The target was an mRNA interferase, a type of enzyme that cleaves messenger RNA.

Target sequence: MCKRGDIYYVDFGEKAGSEQGGVRPALMVSNNKANKHSPVVTVIPLSARVWKKKYLPTHVQIPLKKSSGLNKPSMALAEQVETLDKTRLGERIGEVLDDMVMEQITVALQIQIGAYAEYN

Starting binder, a 70-residue minibinder: MPLSAEELIELLVEAMRDYYSEEELEEFRAAARGVSGDAEPFFDQLEFVAQSLDDADAEEQVRLARRASR

Folding the sequences together gives this model.
Amino acid sequence: MCKRGDIYYVDFGEKAGSEQGGVRPALMVSNNKANKHSPVVTVIPLSARVWKKKYLPTHVQIPLKKSSGLNKPSMALAEQVETLDKTRLGERIGEVLDDMVMEQITVALQIQIGAYAEYN
Amino acid sequence: MPLSAEELIELLVEAMRDYYSEEELEEFRAAARGVSGDAEPFFDQLEFVAQSLDDADAEEQVRLARRASR
């Protein structure tokens, strides 16, 4: 069963503009009740090119010491959150190991969807 | 004495070398050089990279160079 905090390979395909495309690690962010019972999940793409994206409040650093399965320092791009069918999940490669990192992911998602007053 | 822009870039490249290919390191160099004349954007980029590496020494050198630039 896939779980919130798991890291999978996902093929995002071709994307327009600043969107993250191609086969990338992706962080599972949907809640585990939904992960158990729903045919769909919600993920955030990760990028190892931590120098190419403008620093945004929706970007969350995932240090190698705070995760497993990643071979490079990575950044989660919460503004590119996506819902996809479970059948699009590739290989599970690891997980985020630090509760504080996952809390930062939660805040970044809240910022992205306008639920955080400071950024409205 | 604070590091120059090129010295900072190479400090970060050396910290990145364990994780990135030479091609990726050249991409970083080009990106960093592209904004090195823009003080705050340059330091913001380097600080973010240093934090991503969890490299306290690199973080400190960026802080010192930023302070000296103001």

The site comprised a short target helix bearing Val50 and Trp51, neighboring strands carrying Gln61 and Met75, and loops that included Arg49, Leu64, Lys72 and Pro73. All structures and binding effects here were computed, and none was tested experimentally. Each round mutated the incumbent, the best binder so far.

## Round 1

The mutations were p.Ala31Ile, in helix 2, and p.Gln51Ser, in helix 3. Ala31 had grazed target Trp51, and Gln51 had hydrogen-bonded to target Gln61. Against the incumbent, predicted binding was weaker. Ile31 packed against target Lys52 and Ser51 kept the hydrogen bond, so the contacts left the decline unexplained.

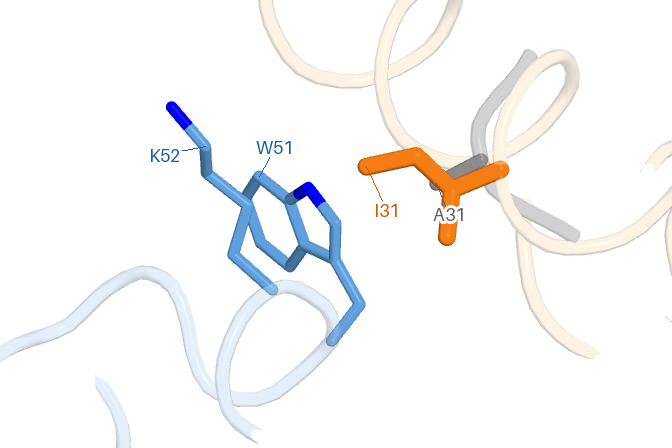
p.Ala31Ile near target Trp51 and Lys52, with the old side chain gray, the new one orange and target residues blue. The close-ups each come from a single predicted structure, whose polar contacts are dashed; a bond that most other predictions lack is treated as absent in the text.

## Round 2

p.Glu60Ser changed a helix 4 residue with no lasting target contact. The variant was predicted to be on par with the incumbent. Serine also made none, suggesting that this position lay outside the interface.

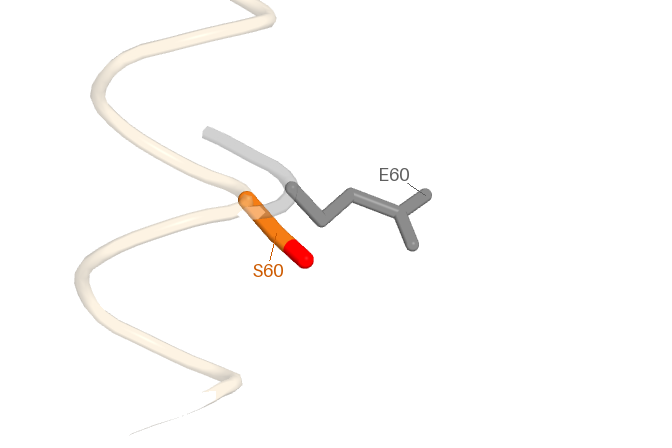
p.Glu60Ser, with no target residue near enough to draw.

## Round 3

p.Glu27Asp came with p.Ser52Ala. Glu27, in helix 2, had salt-bridged target Arg49 and packed against Trp51; Ser52, in helix 3, had touched target Val50 and hydrogen-bonded to Gln61. The pair probably left modeled binding just as tight. Asp27 bridged target Arg49 and Lys52 and hydrogen-bonded to Trp51, while Ala52 bonded to Gln61 through its backbone, apparently making the hydroxyl dispensable.

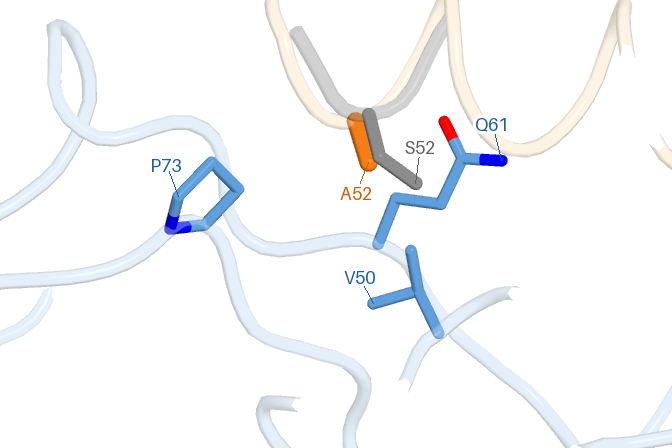
p.Ser52Ala near target Val50, Gln61 and Pro73.

## Round 4

p.Tyr20Phe removed a hydroxyl from a loop residue that had hydrogen-bonded to the backbone of target Ala48 and packed against Ala48, Trp51, Lys72 and Pro73. Predicted binding was weaker than the incumbent's. Phe20 kept the packing but lost the bond, the likely cost, and binder Ser52 lost its bond to target Gln61.

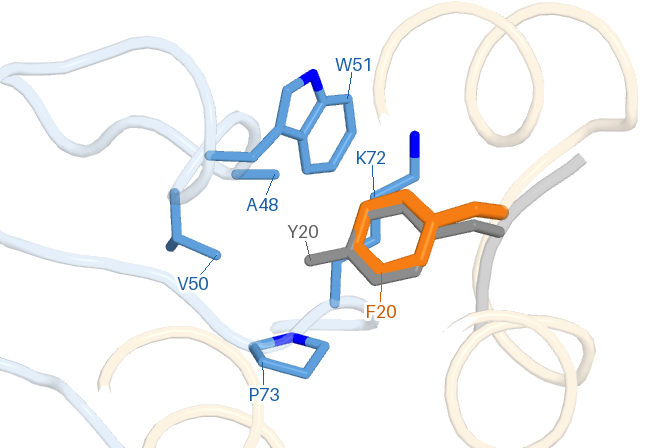
p.Tyr20Phe among target Ala48, Trp51, Lys72 and Pro73.

## Round 5

p.Met16Tyr accompanied p.Tyr19Phe. Met16, in helix 1, had rested on target Trp51, and loop residue Tyr19 on target Leu64 and Pro73. The variant was predicted to be far looser. Both replacements kept those partners, though binder Ser52 lost its hydrogen bond. A bulky Tyr16 may have fitted poorly, but neither mutation was isolated.

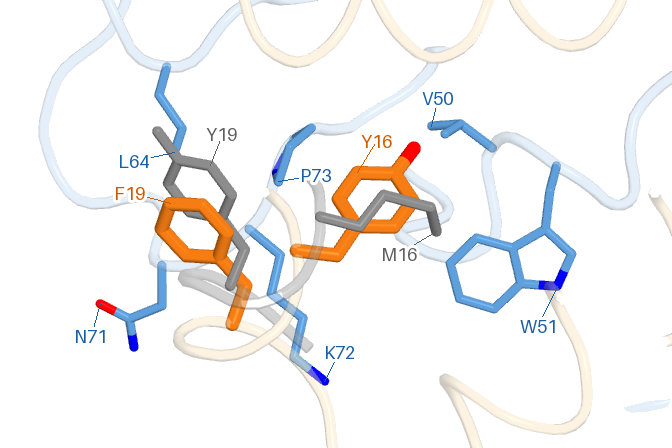
p.Tyr19Phe and p.Met16Tyr near target Trp51, Leu64 and Pro73.

## Round 6

p.Phe48Trp enlarged a helix 3 ring that had packed against target Val50, Tyr55, Gln61 and Met75. It probably tightened modeled binding, and the variant became the incumbent. Trp48 kept those contacts and a backbone hydrogen bond to Gln61, and also reached target His59, perhaps fitting this patch better than phenylalanine had.

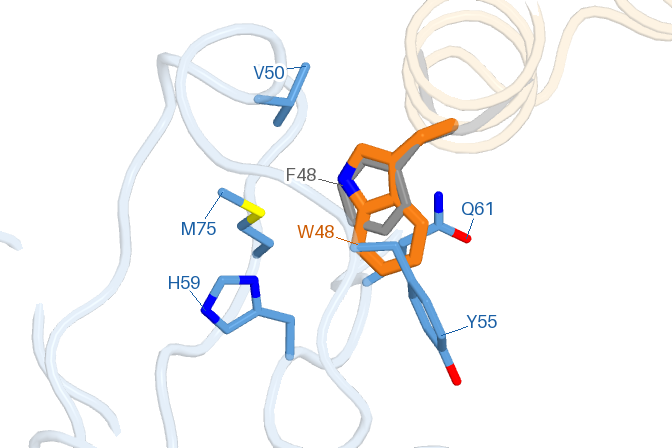
p.Phe48Trp among target Val50, Tyr55, His59, Gln61 and Met75.

## Round 7

p.Glu27Asp, now alone, shortened the acid that had engaged target Arg49 and Trp51. Against the incumbent, predicted binding was equivalent, and Glu27 stayed. Aspartate again bridged target Arg49 and Lys52 and hydrogen-bonded to Trp51, suggesting that charge mattered more than length.

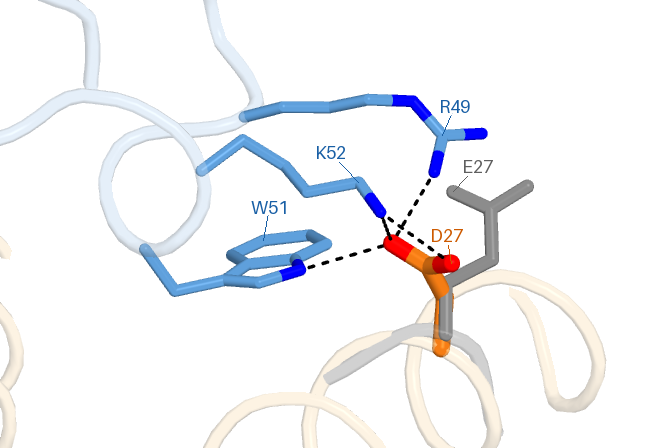
p.Glu27Asp near target Arg49, Trp51 and Lys52.

## Round 8

p.Gln45Glu replaced a helix 3 amide that had hydrogen-bonded to the backbone of target Trp51. The prediction put it level with the incumbent. Glu45 lost the bond but packed against target Trp51 and Lys52, possibly an even trade.

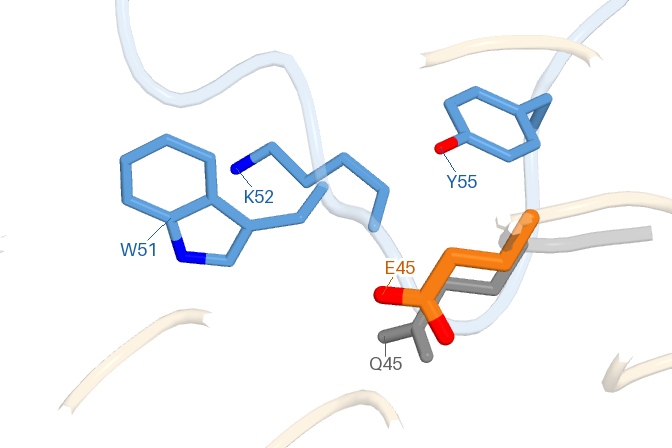
p.Gln45Glu near target Trp51, Lys52 and Tyr55.

## Round 9

p.Val49Leu lengthened a helix 3 side chain that had nestled against target Val50 and Trp51. It probably loosened modeled binding. Leu49 only brushed Val50, and binder Glu24 and Glu27 lost their packing on target Trp51, although Gln45 gained some. Compact valine apparently fitted this space better.

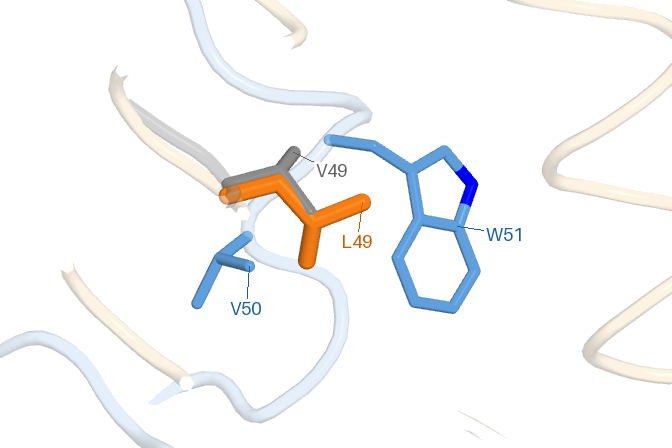
p.Val49Leu beside target Val50 and Trp51.

## Round 10

p.Gln51Leu came with p.Asp54Gly. Gln51 had only skimmed target Gln61 in this incumbent, while loop residue Asp54 had packed against and salt-bridged target Lys65. Predicted binding was weaker. Leu51 still made little contact, Gly54 offered Lys65 only a backbone hydrogen bond, and binder Trp48 left target Tyr55. The missing charge pair may have contributed.

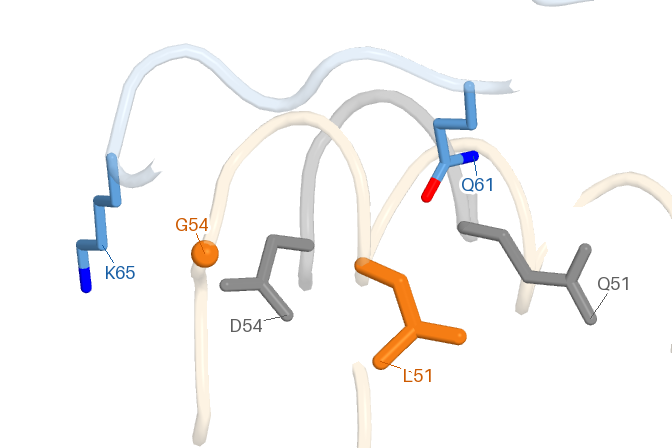
p.Asp54Gly and p.Gln51Leu near target Gln61 and Lys65.

## Round 11

p.Glu24Asp and p.Ala32Ser both fell in helix 2. Glu24 had bridged target Arg49 and Lys72 and touched Trp51; Ala32 had no stable partner. The variant was predicted to match the incumbent. Ser32 stayed clear of the target, and Asp24 kept Lys72 and Trp51, suggesting that its bridge to Arg49 was expendable.

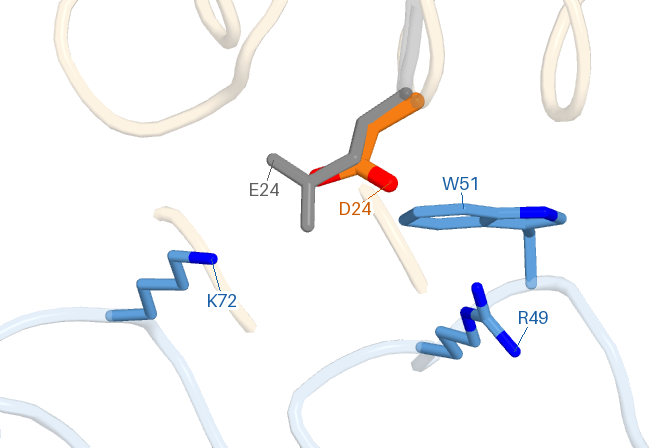
p.Glu24Asp near target Arg49, Trp51 and Lys72.

## Round 12

p.Tyr19Asp was combined with p.Glu24Asp. Tyr19 had covered target Leu64 and Pro73, and Glu24 had bridged target Arg49 and Lys72. Together they probably made modeled binding much looser. Asp19 hardly reached its neighbors, and Asp24 kept only its packing on target Trp51. Since round 11 had tolerated Asp24, the likelier cause was exchanging a ring for a small charged group on a nonpolar patch.

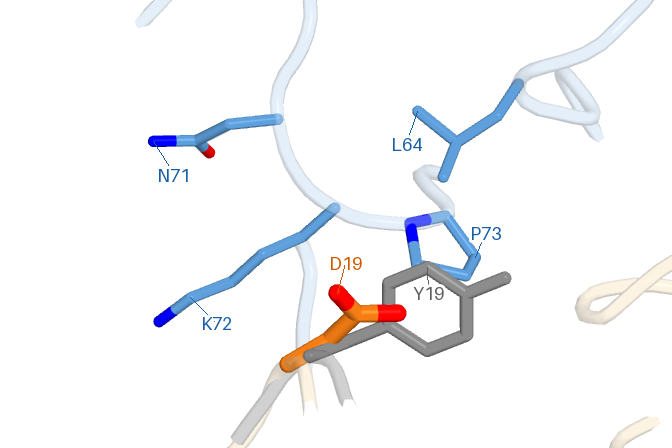
p.Tyr19Asp near target Leu64, Asn71, Lys72 and Pro73.

## Round 13

p.Phe28Asn and p.Trp48Gln replaced two aromatics with amides. Phe28, in helix 2, had leaned on target Trp51, and Trp48 on target Val50, Tyr55, His59, Gln61 and Met75. Against the incumbent, predicted binding was far weaker. No reliable bound arrangement emerged, so contacts could not explain the result or separate the mutations.

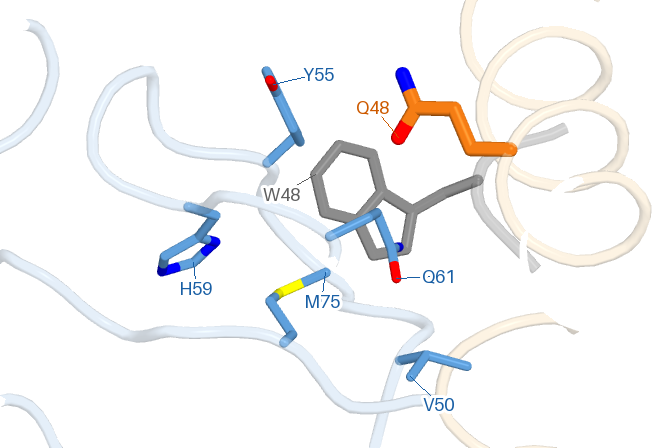
p.Trp48Gln with target Val50, Tyr55, His59, Gln61 and Met75.

## Round 14

p.Leu53Phe enlarged a helix 3 residue that had lightly touched target Pro73. The variant was predicted to be much looser. Phe53 packed against Pro73, but binder Tyr20 lost its packing on target Ala48 and Pro73 and a hydrogen bond to the Pro73 backbone. The new ring seemingly crowded out a more valuable neighbor.

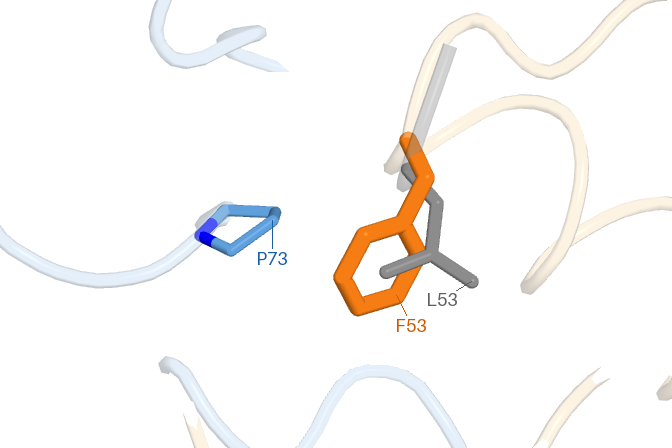
p.Leu53Phe beside target Pro73.

## Round 15

p.Glu24Arg and p.Glu27Ala removed two acids that had both bridged target Arg49, with Glu24 also bridging Lys72. They probably loosened modeled binding greatly. Arg24 put positive charge near Arg49, and Ala27 merely grazed target Trp51. Repulsion and lost salt bridges were the likely reasons.

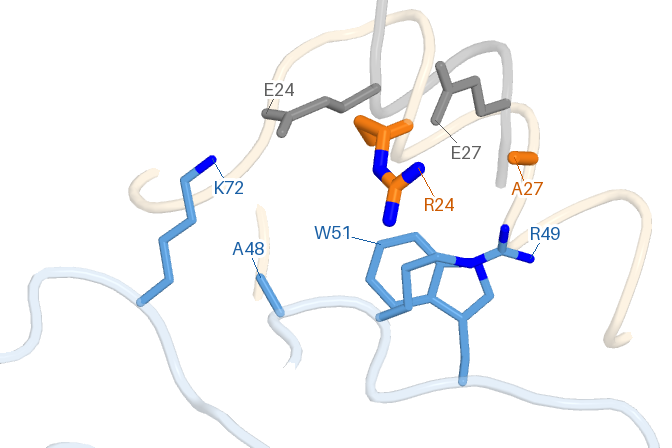
p.Glu24Arg and p.Glu27Ala near target Arg49, Trp51 and Lys72.

## Round 16

p.Gln45Met came with p.Arg70Gln. Gln45 had hydrogen-bonded to the backbone of target Trp51, while terminal Arg70 had no persistent contact. Predicted binding was stronger, and both mutations entered the incumbent. Met45 packed against Trp51, and Gln70 remained uninvolved. A nonpolar chain may have suited the indole better than glutamine or glutamate, although methionine was not tested alone.

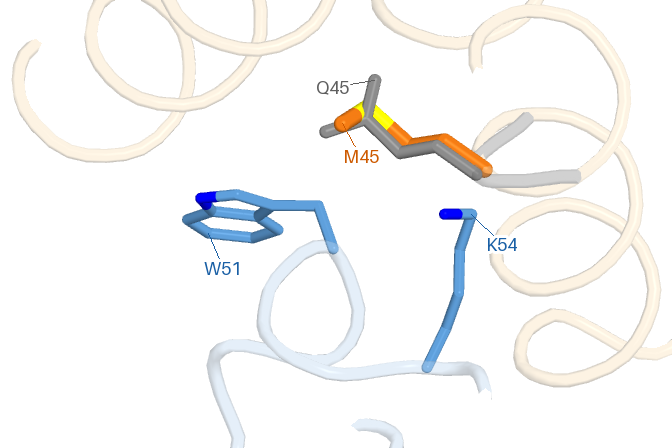
p.Gln45Met near target Trp51 and Lys54.

## Round 17

p.Trp48Gln was applied alone. In this incumbent, Trp48 had contacted target Val50, His59, Gln61 and Met75, with hydrogen bonds to Val50 and Gln61. The variant was predicted to be tighter and became the incumbent. Gln48 hydrogen-bonded to the backbone of target Lys53 and packed against Tyr55, while binder Glu27 gained a bridge to target Lys52. These polar contacts may have outweighed the lost ring. That cast suspicion on p.Phe28Asn in round 13, though the background had since changed.

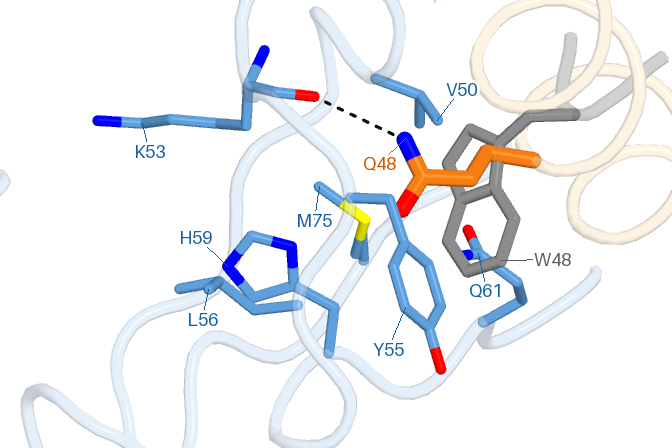
p.Trp48Gln near target Val50, Lys53, Tyr55 and Gln61.

## Round 18

p.Glu27Gln accompanied p.Ser52Arg. Glu27 had bridged target Arg49 and Lys52 and touched Trp51; Ser52 had rested against target Gln61. The pair probably left modeled binding far less tight. Gln27 lost both bridges, while Arg52 packed against target Val50 and Gln61. Neutralizing the acid and adding a bulky cation beside a basic surface could each have hurt.

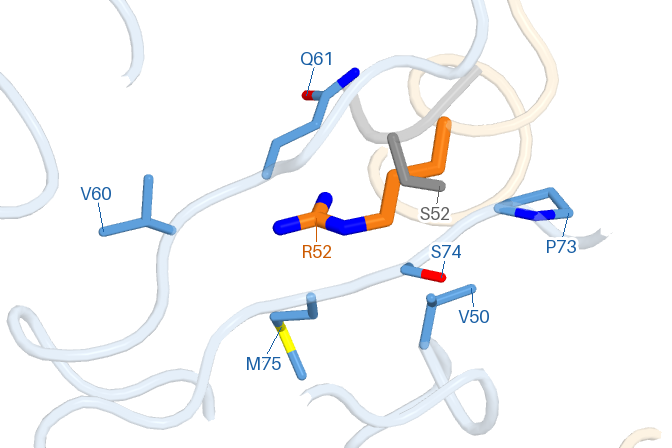
p.Ser52Arg near target Val50, Gln61, Pro73 and Met75.

## Round 19

p.Phe28Pro came with p.Asp54Gly. Phe28 had packed against target Trp51, and Asp54 now against target Pro63. Against the incumbent, predicted binding was far weaker. Pro28 still touched Trp51, Gly54 hydrogen-bonded through its backbone to target Lys65, and binder Gln48 lost its bond to target Lys53. Proline may have distorted helix 2, but glycine's share was unresolved.

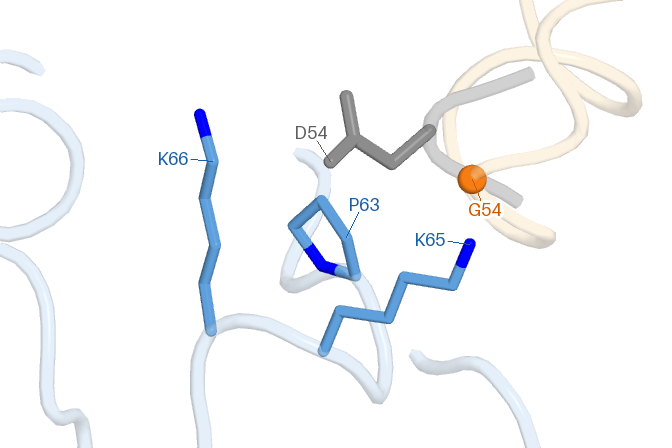
p.Asp54Gly near target Pro63, Lys65 and Lys66.

## What the target wanted

The best design came from round 17 and carried p.Gln45Met, p.Phe48Gln and p.Arg70Gln. It was predicted to bind far more tightly than the start, with a confidently modeled interface.

Final sequence: MPLSAEELIELLVEAMRDYYSEEELEEFRAAARGVSGDAEPFFDMLEQVAQSLDDADAEEQVRLARRASQ

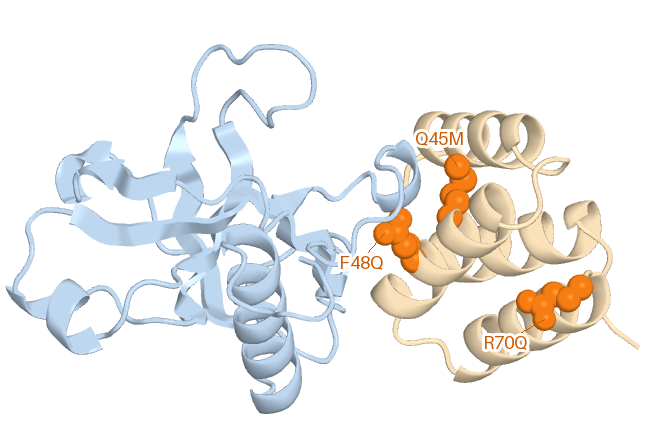
The final complex, with the target pale blue, the binder pale orange and side chains that differ from the start as orange spheres.

The predictions favored surrounding target Trp51 with the binder's Met16, Phe28, Met45 and compact Val49. They favored Tyr19 over target Leu64 and Pro73, and Tyr20 with its hydroxyl available to the target backbone. Binder positions 24 and 27 preferred acids, of either length, facing target Arg49, Lys52 and Lys72. At binder position 48, tryptophan outperformed phenylalanine, and glutamine did better still in the Met45 background.

The predictions disfavored extra bulk at binder positions 49 and 53 and loss of the Tyr20 hydroxyl. With less certainty, because these changes came in pairs, they also argued against removing the binder's acids at 24, 27 or 54, replacing the rings at 19 or 28, or placing arginine at 24 or 52.